The target was a DUF3791 domain-containing protein from Prevotellaceae.

Target sequence: MDLTHNIIEYVNCCVGAFANRFKLTLAQSYAYLRRFKGIDFLIDCYAAEHTLSIEDVVEDIMLLCQKNGGRVGC

Starting antibody Fv, numbered sequentially along each chain: VH: QITLKESGPTLVKPTQTLTLTCSFSGFSLSNIDMAVGWIRQPPGKALEWLALISSRVSQNHTTSLKTRLTISKDTSKNQVVLTMTNMDPVDTATYYCARVSLGEGNFAESIQIWGQGTTVTVSS VL: ELVLTQPPSVSAAPGQKVTISCSGSSSKPAKLPISWYQQLPGTAPKLLIYDNNKRPSGIPDRFSGSKSGTSATLGITGLQTGDEADYYCGTFERVDYKVVFGGGTELTVL

Predicted structure:
Amino acid sequence: MDLTHNIIEYVNCCVGAFANRFKLTLAQSYAYLRRFKGIDFLIDCYAAEHTLSIEDVVEDIMLLCQKNGGRVGC
Amino acid sequence: QITLKESGPTLVKPTQTLTLTCSFSGFSLSNIDMAVGWIRQPPGKALEWLALISSRVSQNHTTSLKTRLTISKDTSKNQVVLTMTNMDPVDTATYYCARVSLGEGNFAESIQIWGQGTTVTVSS
Amino acid sequence: ELVLTQPPSVSAAPGQKVTISCSGSSSKPAKLPISWYQQLPGTAPKLLIYDNNKRPSGIPDRFSGSKSGTSATLGITGLQTGDEADYYCGTFERVDYKVVFGGGTELTVL
Repeated sequence: MDLTHNIIEYVNCCVGAFANRFKLTLAQSYAYLRRFKGIDFLIDCYAAEHTLSIEDVVEDIMLLCQKNGGRVGC
Repeated sequence: QITLKESGPTLVKPTQTLTLTCSFSGFSLSNIDMAVGWIRQPPGKALEWLALISSRVSQNHTTSLKTRLTISKDTSKNQVVLTMTNMDPVDTATYYCARVSLGEGNFAESIQIWGQGTTVTVSS
Repeated sequence: ELVLTQPPSVSAAPGQKVTISCSGSSSKPAKLPISWYQQLPGTAPKLLIYDNNKRPSGIPDRFSGSKSGTSATLGITGLQTGDEADYYCGTFERVDYKVVFGGGTELTVL
């Protein structure tokens, strides 16, 4: 996997925002997003997602994870 | 110069498996901003999205078809392969492969280039 | 689940203007870019408009796109008989990794 520094920083920012929105620790947020394909989504769609507001991105990863079996935000 | 071309059988019997190959040039699936999609169009009907594959993801995207579709790639050969099991006469259509740009910017989140299509008839 | 709705057909005389609408079924499309595709009879579709209103190189400026809220419009001015085609709107739904197409609009030039 070829990740650039910018994508790594972006993923970390989104993990933090997701944790804050749903009252998770950073560790819980990362583990959840990794398990339910949220991290993969942020990498795959970085070019489009990083131009959105953080609130919009958090909604997108919530919905994506729910489609993969996650229950946060239900 | 970006080109894509579909190849495979033009006639398939019901219950058989269809295998289509997309051969492309002018880009690589090693680029995370690039994807290949498959679309079909039954005669006289609307476009129907089938599947997408990129450097990291393969997704069968219609609920009715997701158990019948498999998509794979050979990045070194610039090829993508679509397999659809249990073919039925309603699957008669022209099948297109196409380059999809992921992300914002150059042709953002659109289908930039389409193959010419290959018509597949499913008939007993 | 996002659905894009287009009128099934439109028509106008050569030289006139026509518009084709594309309406989203939910509030989500307000943030998703819309693209438009032209399919001439017997041919593969080609990209006409991307990112709501941008034209690829080679597409004349008499083709235009706009978007307001969940609704998008393709405009064609100076209609020519060669514009008779099917026109599809589409958008990429990132969370499903799929393109959603409208049902298509048949343009007839009378």

All structures and binding outcomes described here were predicted by computation, and none was measured.

## Round 1: heavy 57, light 94

With heavy V57I/light R94K, the predicted complex seemed more loosely bound than that of the starting design, which remained the parent sequence. Both edits were conservative, adding a carbon in CDR-H2 and keeping a positive charge in CDR-L3. Neither antibody could be placed reliably on the target, so contacts offered no explanation.

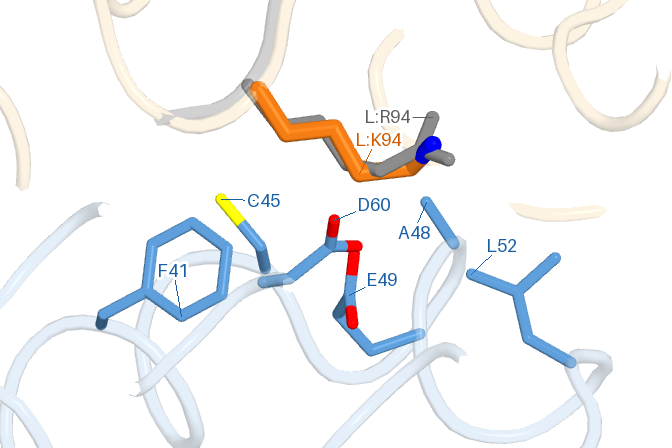
Light R94K is shown near target Phe41, Glu49 and Asp60, with the old side chain gray, the new one orange and target residues blue. Here and below, any dashes link polar atoms that lie close in one sampled model; the text goes by what most predictions agree on, which may be fewer bonds.

## Round 2: heavy 103, light 97

The heavy G103M/light Y97I variant was assessed next, and its predicted binding was weaker than that of the parent sequence. A flexible CDR-H3 glycine acquired a long side chain, while CDR-L3 lost an aromatic ring. The binding mode stayed uncertain, and the two effects could not be separated.

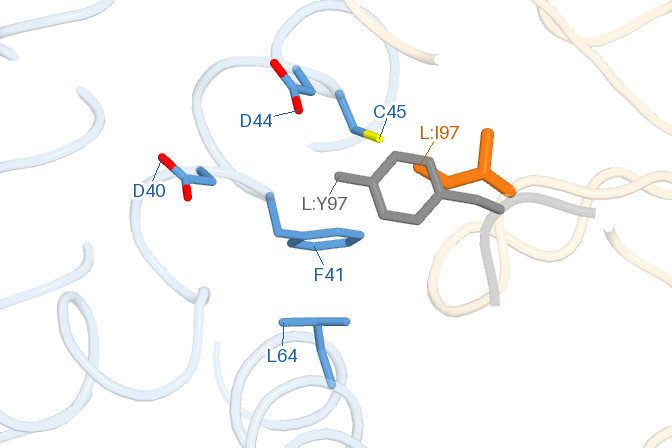
Light Y97I is shown with target Phe41, Asp44 and Cys45.

## Round 3: light 97

For light Y97L, the prediction was a setback. Leucine kept hydrophobic bulk but lacked tyrosine's ring and hydroxyl. One of those features may have mattered, although no dependable model showed how.

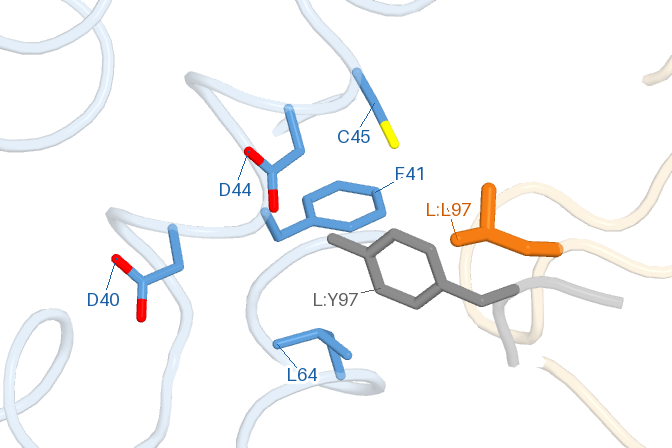
Light Y97L appears beside target Phe41, Asp44 and Cys45.

## Round 4: heavy 32 and 103, light 31

Bearing heavy I32W/G103L and light K31R, the antibody was predicted to bind less strongly. The edits enlarged side chains in CDR-H1, CDR-H3 and CDR-L1 at once. With the interface unresolved, none could be singled out as the cause.

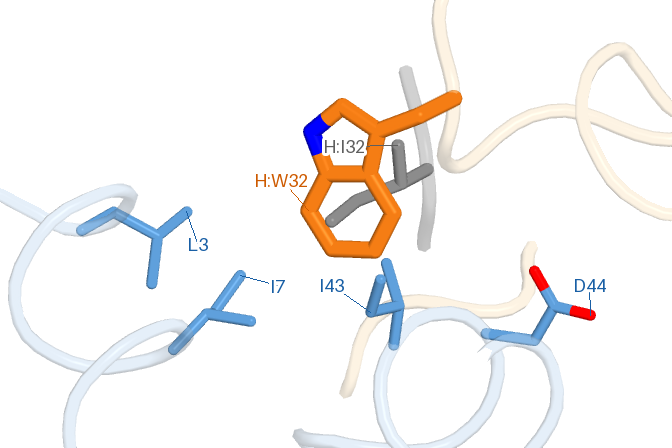
Heavy I32W is shown with target Leu3, Ile7, Ile43 and Asp44.

## Round 5: heavy 103, light 95

Taken together, heavy G103L/light V95Q appeared to disfavor binding in the model. Leucine reduced backbone freedom in CDR-H3, and glutamine replaced a compact hydrophobic group in CDR-L3 with a polar one. There were no trustworthy contacts to explain the decline.

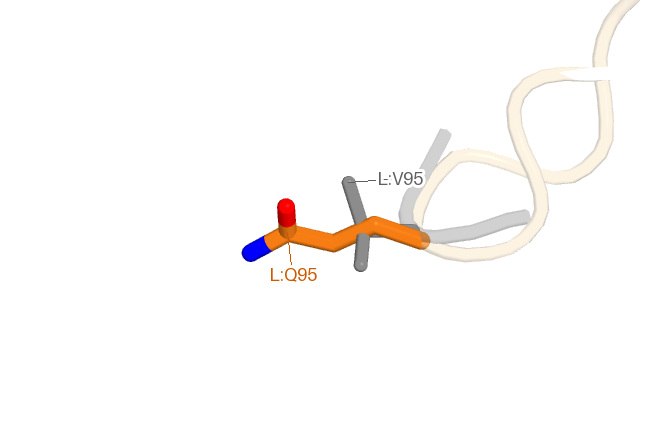
Light V95Q is shown with the old binder overlaid on the new pose and no target residue close enough to draw.

## Round 6: heavy 103, light 94

With heavy G103P/light R94W, the modelled complex seemed looser. Proline constrained the CDR-H3 backbone, and tryptophan exchanged a positive charge for a broad ring. Either could have been costly, but the antibody's placement remained in doubt.

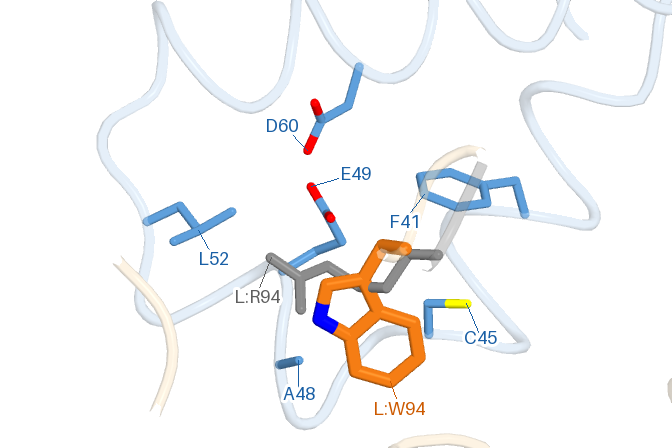
Light R94W appears with target Phe41, Cys45, Glu49 and Asp60.

## Round 7: light 95 and 97

For the light V95R/Y97V variant, computed binding was weaker than that of the parent sequence. CDR-L3 gained a charge at one position and lost its tyrosine at another. The result agreed with the earlier losses of that tyrosine, though again without a reliable structure.

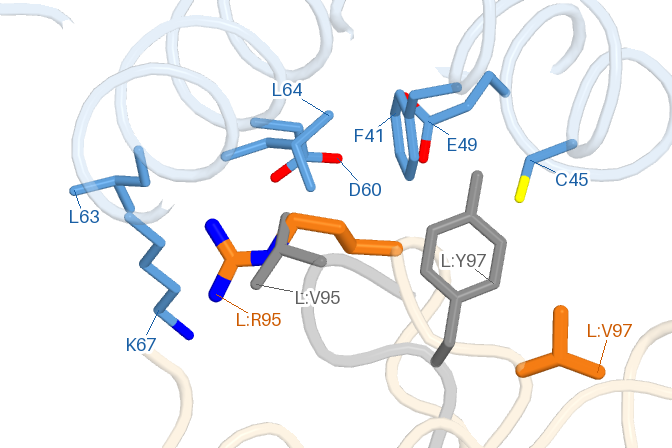
Light V95R/Y97V is shown with target Phe41, Asp60, Leu64 and Lys67.

## Round 8: light 31

Light K31Y amounted to a predicted setback, and the starting design remained the parent sequence. Removing a positive charge from CDR-L1 may have reduced attraction to this acidic target. That inference rested on chemistry alone, since the contacts were uncertain.

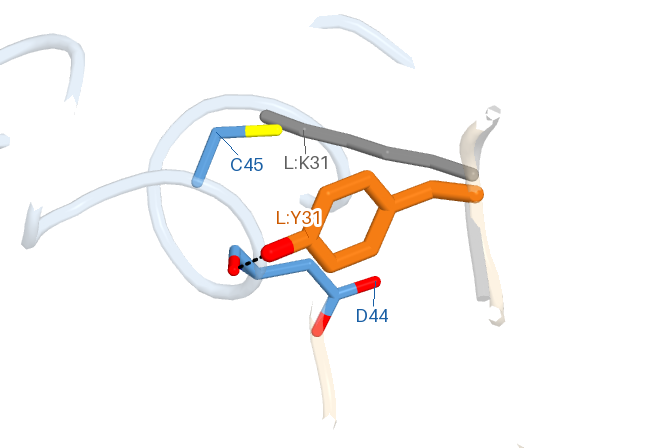
Light K31Y is shown near target Asp44 and Cys45, with the old binder overlaid on the new pose.

## Round 9: light 28

Bearing light K28R, the antibody was predicted to bind far more strongly, and this variant became the parent sequence. The complex now had a well-defined arrangement, in which light Arg28 of CDR-L1 formed a salt bridge with target Asp60.

Lysine and arginine carry the same charge, so the gain probably came from geometry. Arginine reaches slightly farther, and its flat guanidinium group can donate hydrogen bonds to both oxygens of a carboxylate.

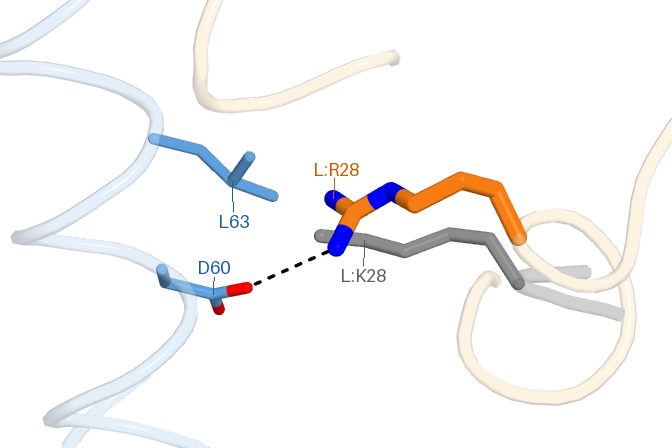
Light K28R appears beside target Asp60 and Leu63.

## Round 10: heavy 55, 56 and 104

Taken as a set, heavy S55W/R56N/E104G appeared to favor binding in the model, and all three edits entered the parent sequence. In CDR-H2, heavy Ser55 had made no lasting contact, whereas tryptophan lay against target Ile7 and Ile43. Heavy Arg56 had formed salt bridges with target Asp40 and Asp44 and rested against Ile43 and Asp44. Asparagine replaced these interactions with a hydrogen bond to Asp44. Heavy Ile32 also lost its contact with target Ile43.

In CDR-H3, heavy Glu104 had only grazed target Ala47, and glycine brushed both Ala47 and Thr51. New hydrophobic burial, or the removal of a negative charge near an acidic surface, may have outweighed the lost salt bridges, but no edit was tested alone.

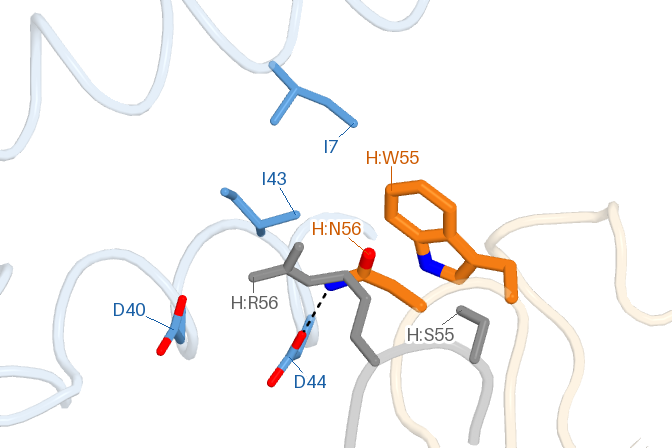
Heavy S55W/R56N is shown with target Ile7, Asp40, Ile43 and Asp44.

## Round 11: heavy 32, 103 and 109

With heavy I32Y/G103Y/E109A, the predicted complex seemed far more loosely bound, and the edits were dropped. Heavy Ile32 had touched target Leu3 and Tyr46, while its replacement met Tyr46, Ala47 and His50. Heavy Tyr103 leaned on target Thr51, whereas glycine had skimmed Ala47. Heavy Ala109 lost the glutamate's faint contact with target Ala48.

The antibody also shifted. Heavy Trp55 left target Ile43 and reached Leu3, heavy Asn56 hydrogen-bonded to the backbone of target Asp44, and heavy Leu102 met target Ala47. Meanwhile, light Lys31 lost its salt bridge to target Asp56, and light Arg94 came away from target Phe41. Accommodating the new rings may thus have disturbed contacts across the interface.

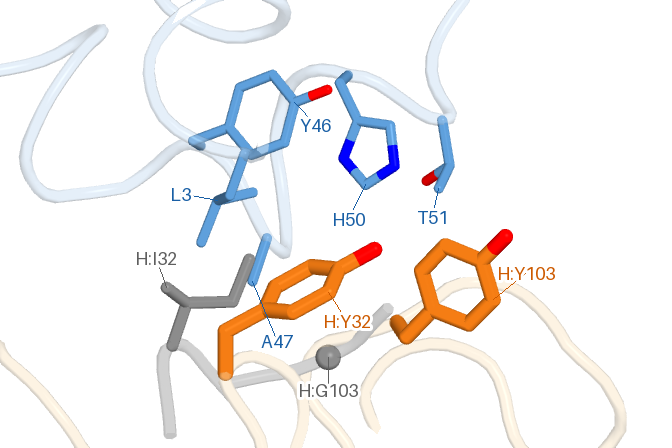
Heavy I32Y/G103Y appears with target Leu3, Tyr46, Ala47, His50 and Thr51.

## Round 12: heavy 104, light 97

When heavy G104L/light Y97N was assessed, its predicted binding was far weaker than that of the parent sequence. Light Tyr97 had rested against target Phe41 and Asp44 and hydrogen-bonded to the latter, while heavy Gly104 had lain at the edge of target Ala47 and Thr51. The variant could no longer be positioned with confidence. Lost aromatic packing and crowding by leucine were both plausible causes.

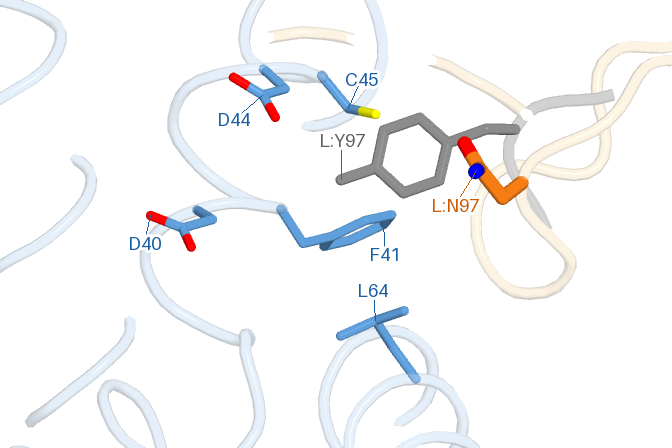
Light Y97N is shown with target Asp40, Phe41, Asp44 and Cys45.

## Round 13: heavy 32, light 29

For heavy I32Y/light P29I, the prediction was an improvement, and both edits joined the parent sequence. Heavy Tyr32 kept the isoleucine's contacts with target Leu3 and Tyr46 and extended to Ala47. Heavy Leu102 gained a hydrogen bond between its backbone and that of target Ala48, and heavy Glu109 settled against the same alanine.

Light residue 29 made no persistent contact before or after, although removing proline could have altered CDR-L1, so the credit could not be assigned. The result suggested that the loss in round 11 had depended on the edits accompanying heavy I32Y.

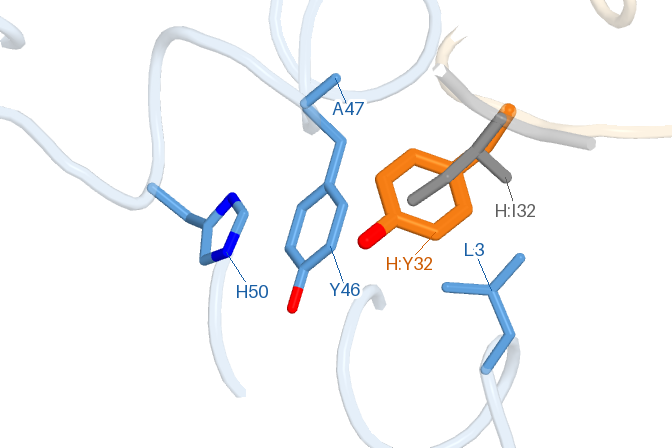
Heavy I32Y appears beside target Leu3, Tyr46, Ala47 and His50.

## Round 14: heavy 103, light 94 and 96

Bearing heavy G103V and light R94Y/D96Y, the antibody was predicted to bind far less strongly, and the parent sequence stood. Light Arg94 had formed salt bridges with target Glu49 and Asp60 while lying along Phe41, Cys45, Ala48 and Glu49. Light Asp96 had packed and paired with target Lys67, and heavy Gly103 had lightly touched target Ala47 and Ala48.

The variant had no well-defined binding mode. Neutral tyrosines could not reproduce the salt bridges, which offered a likely explanation, though valine in CDR-H3 may also have contributed.

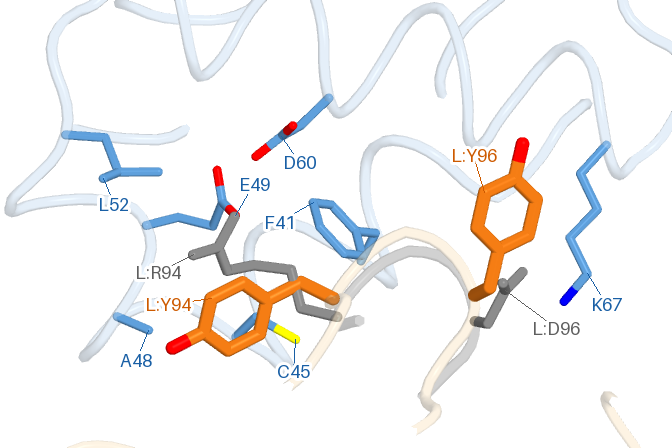
Light R94Y/D96Y is shown with target Phe41, Glu49, Asp60 and Lys67.

## Round 15: heavy 32

Taken on its own, heavy Y32F appeared roughly neutral for predicted binding, and the parent sequence kept tyrosine. Phenylalanine covered the same target residues, Leu3, Tyr46 and Ala47. The ring therefore seemed sufficient for this largely hydrophobic patch, with little added by the hydroxyl.

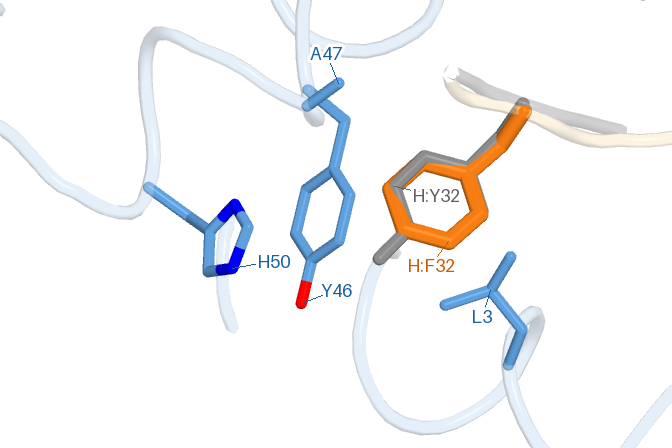
Heavy Y32F is shown with target Leu3, Tyr46, Ala47 and His50.

## Round 16: light 31

With light K31D, the modelled complex seemed more loosely bound, and the edit was not kept. Light Lys31 had formed a salt bridge with target Asp56, whereas aspartate, which would repel that residue, found no stable partner.

The heavy-chain contacts changed too. Heavy Leu102 and Gly104 lost their backbone hydrogen bonds to target Ala48 and Ala47, respectively, and heavy Glu109 left target Ala48. New hydrogen bonds linked heavy Tyr32 to the backbone of target Ala47, heavy Ser54 to target Asp44, and heavy Trp55 to that aspartate's backbone. These apparently did not compensate. Together with round 8, the result suggested a preference for positive charge here.

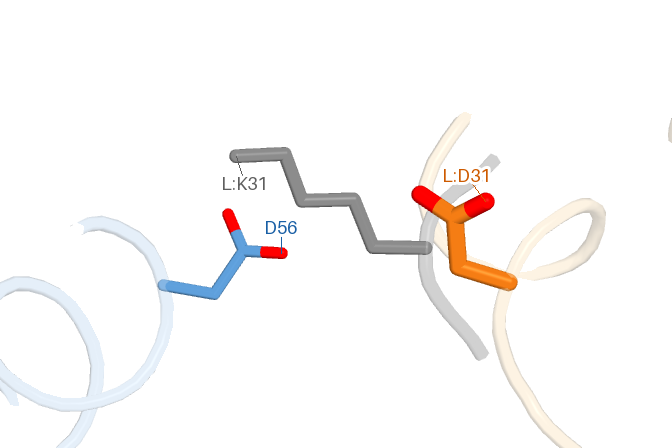
Light K31D appears beside target Asp56.

## Round 17: light 97

Light Y97N was assessed alone, and its predicted binding was far weaker than that of the parent sequence. Light Tyr97 had nestled against target Phe41, Asp44 and Cys45 and hydrogen-bonded to Asp44. Asparagine held none of these contacts, probably because it was too short to span the gap. The edit could therefore have accounted for much of the loss in round 12, leaving the effect of heavy G104L unknown.

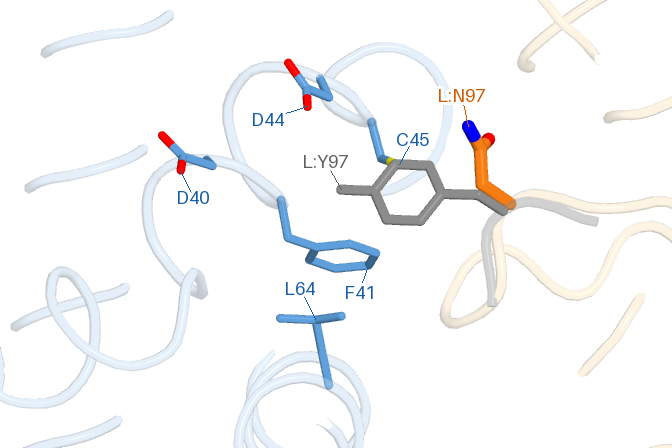
Light Y97N is shown with target Phe41, Asp44, Cys45 and Leu64.

## The resulting design

The best design was that of round 13, carrying heavy I32Y/S55W/R56N/E104G and light K28R/P29I. Its predicted binding was far stronger than that of the starting design, and its interface was modelled with confidence.

Final sequence: VH: QITLKESGPTLVKPTQTLTLTCSFSGFSLSNYDMAVGWIRQPPGKALEWLALISWNVSQNHTTSLKTRLTISKDTSKNQVVLTMTNMDPVDTATYYCARVSLGGGNFAESIQIWGQGTTVTVSS VL: ELVLTQPPSVSAAPGQKVTISCSGSSSRIAKLPISWYQQLPGTAPKLLIYDNNKRPSGIPDRFSGSKSGTSATLGITGLQTGDEADYYCGTFERVDYKVVFGGGTELTVL

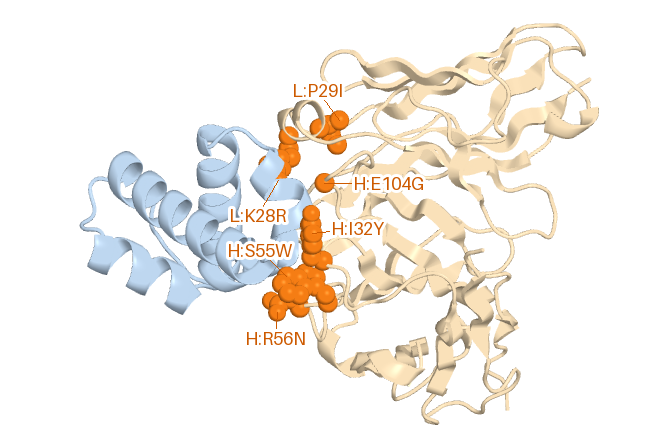
The whole final complex is shown with the target pale blue, the binder pale orange and the side chains that differ from the start as orange spheres.

On this mostly helical site, the predictions favored a light chain with complementary charges: light Arg28 for target Asp60, light Lys31 for target Asp56, light Arg94 for target Glu49 and Asp60, and light Asp96 for target Lys67. Shape also seemed to matter, since arginine far outperformed lysine at light 28. Beside these charges, light Tyr97 and Val95 covered target Phe41, with the tyrosine also bonding to target Asp44 and the valine reaching target Leu64.

In the heavy chain, the favored design set aromatic rings on hydrophobic patches: tyrosine or phenylalanine at heavy 32 against target Leu3, Tyr46 and Ala47, and heavy Trp55 against target Ile7 and Ile43. Heavy Asn56 and Val57 met target Asp44, while the backbone of heavy Leu102 and Gly104 bonded to target Ala48 and Ala47.

The predictions argued against replacing light Tyr97 with aliphatic or small polar residues, and against removing or reversing the charge of light Lys31. Every variant that altered light Arg94, Val95 or Asp96, or put a larger residue in place of heavy Gly103, also fared worse, although those edits were only ever tested alongside others.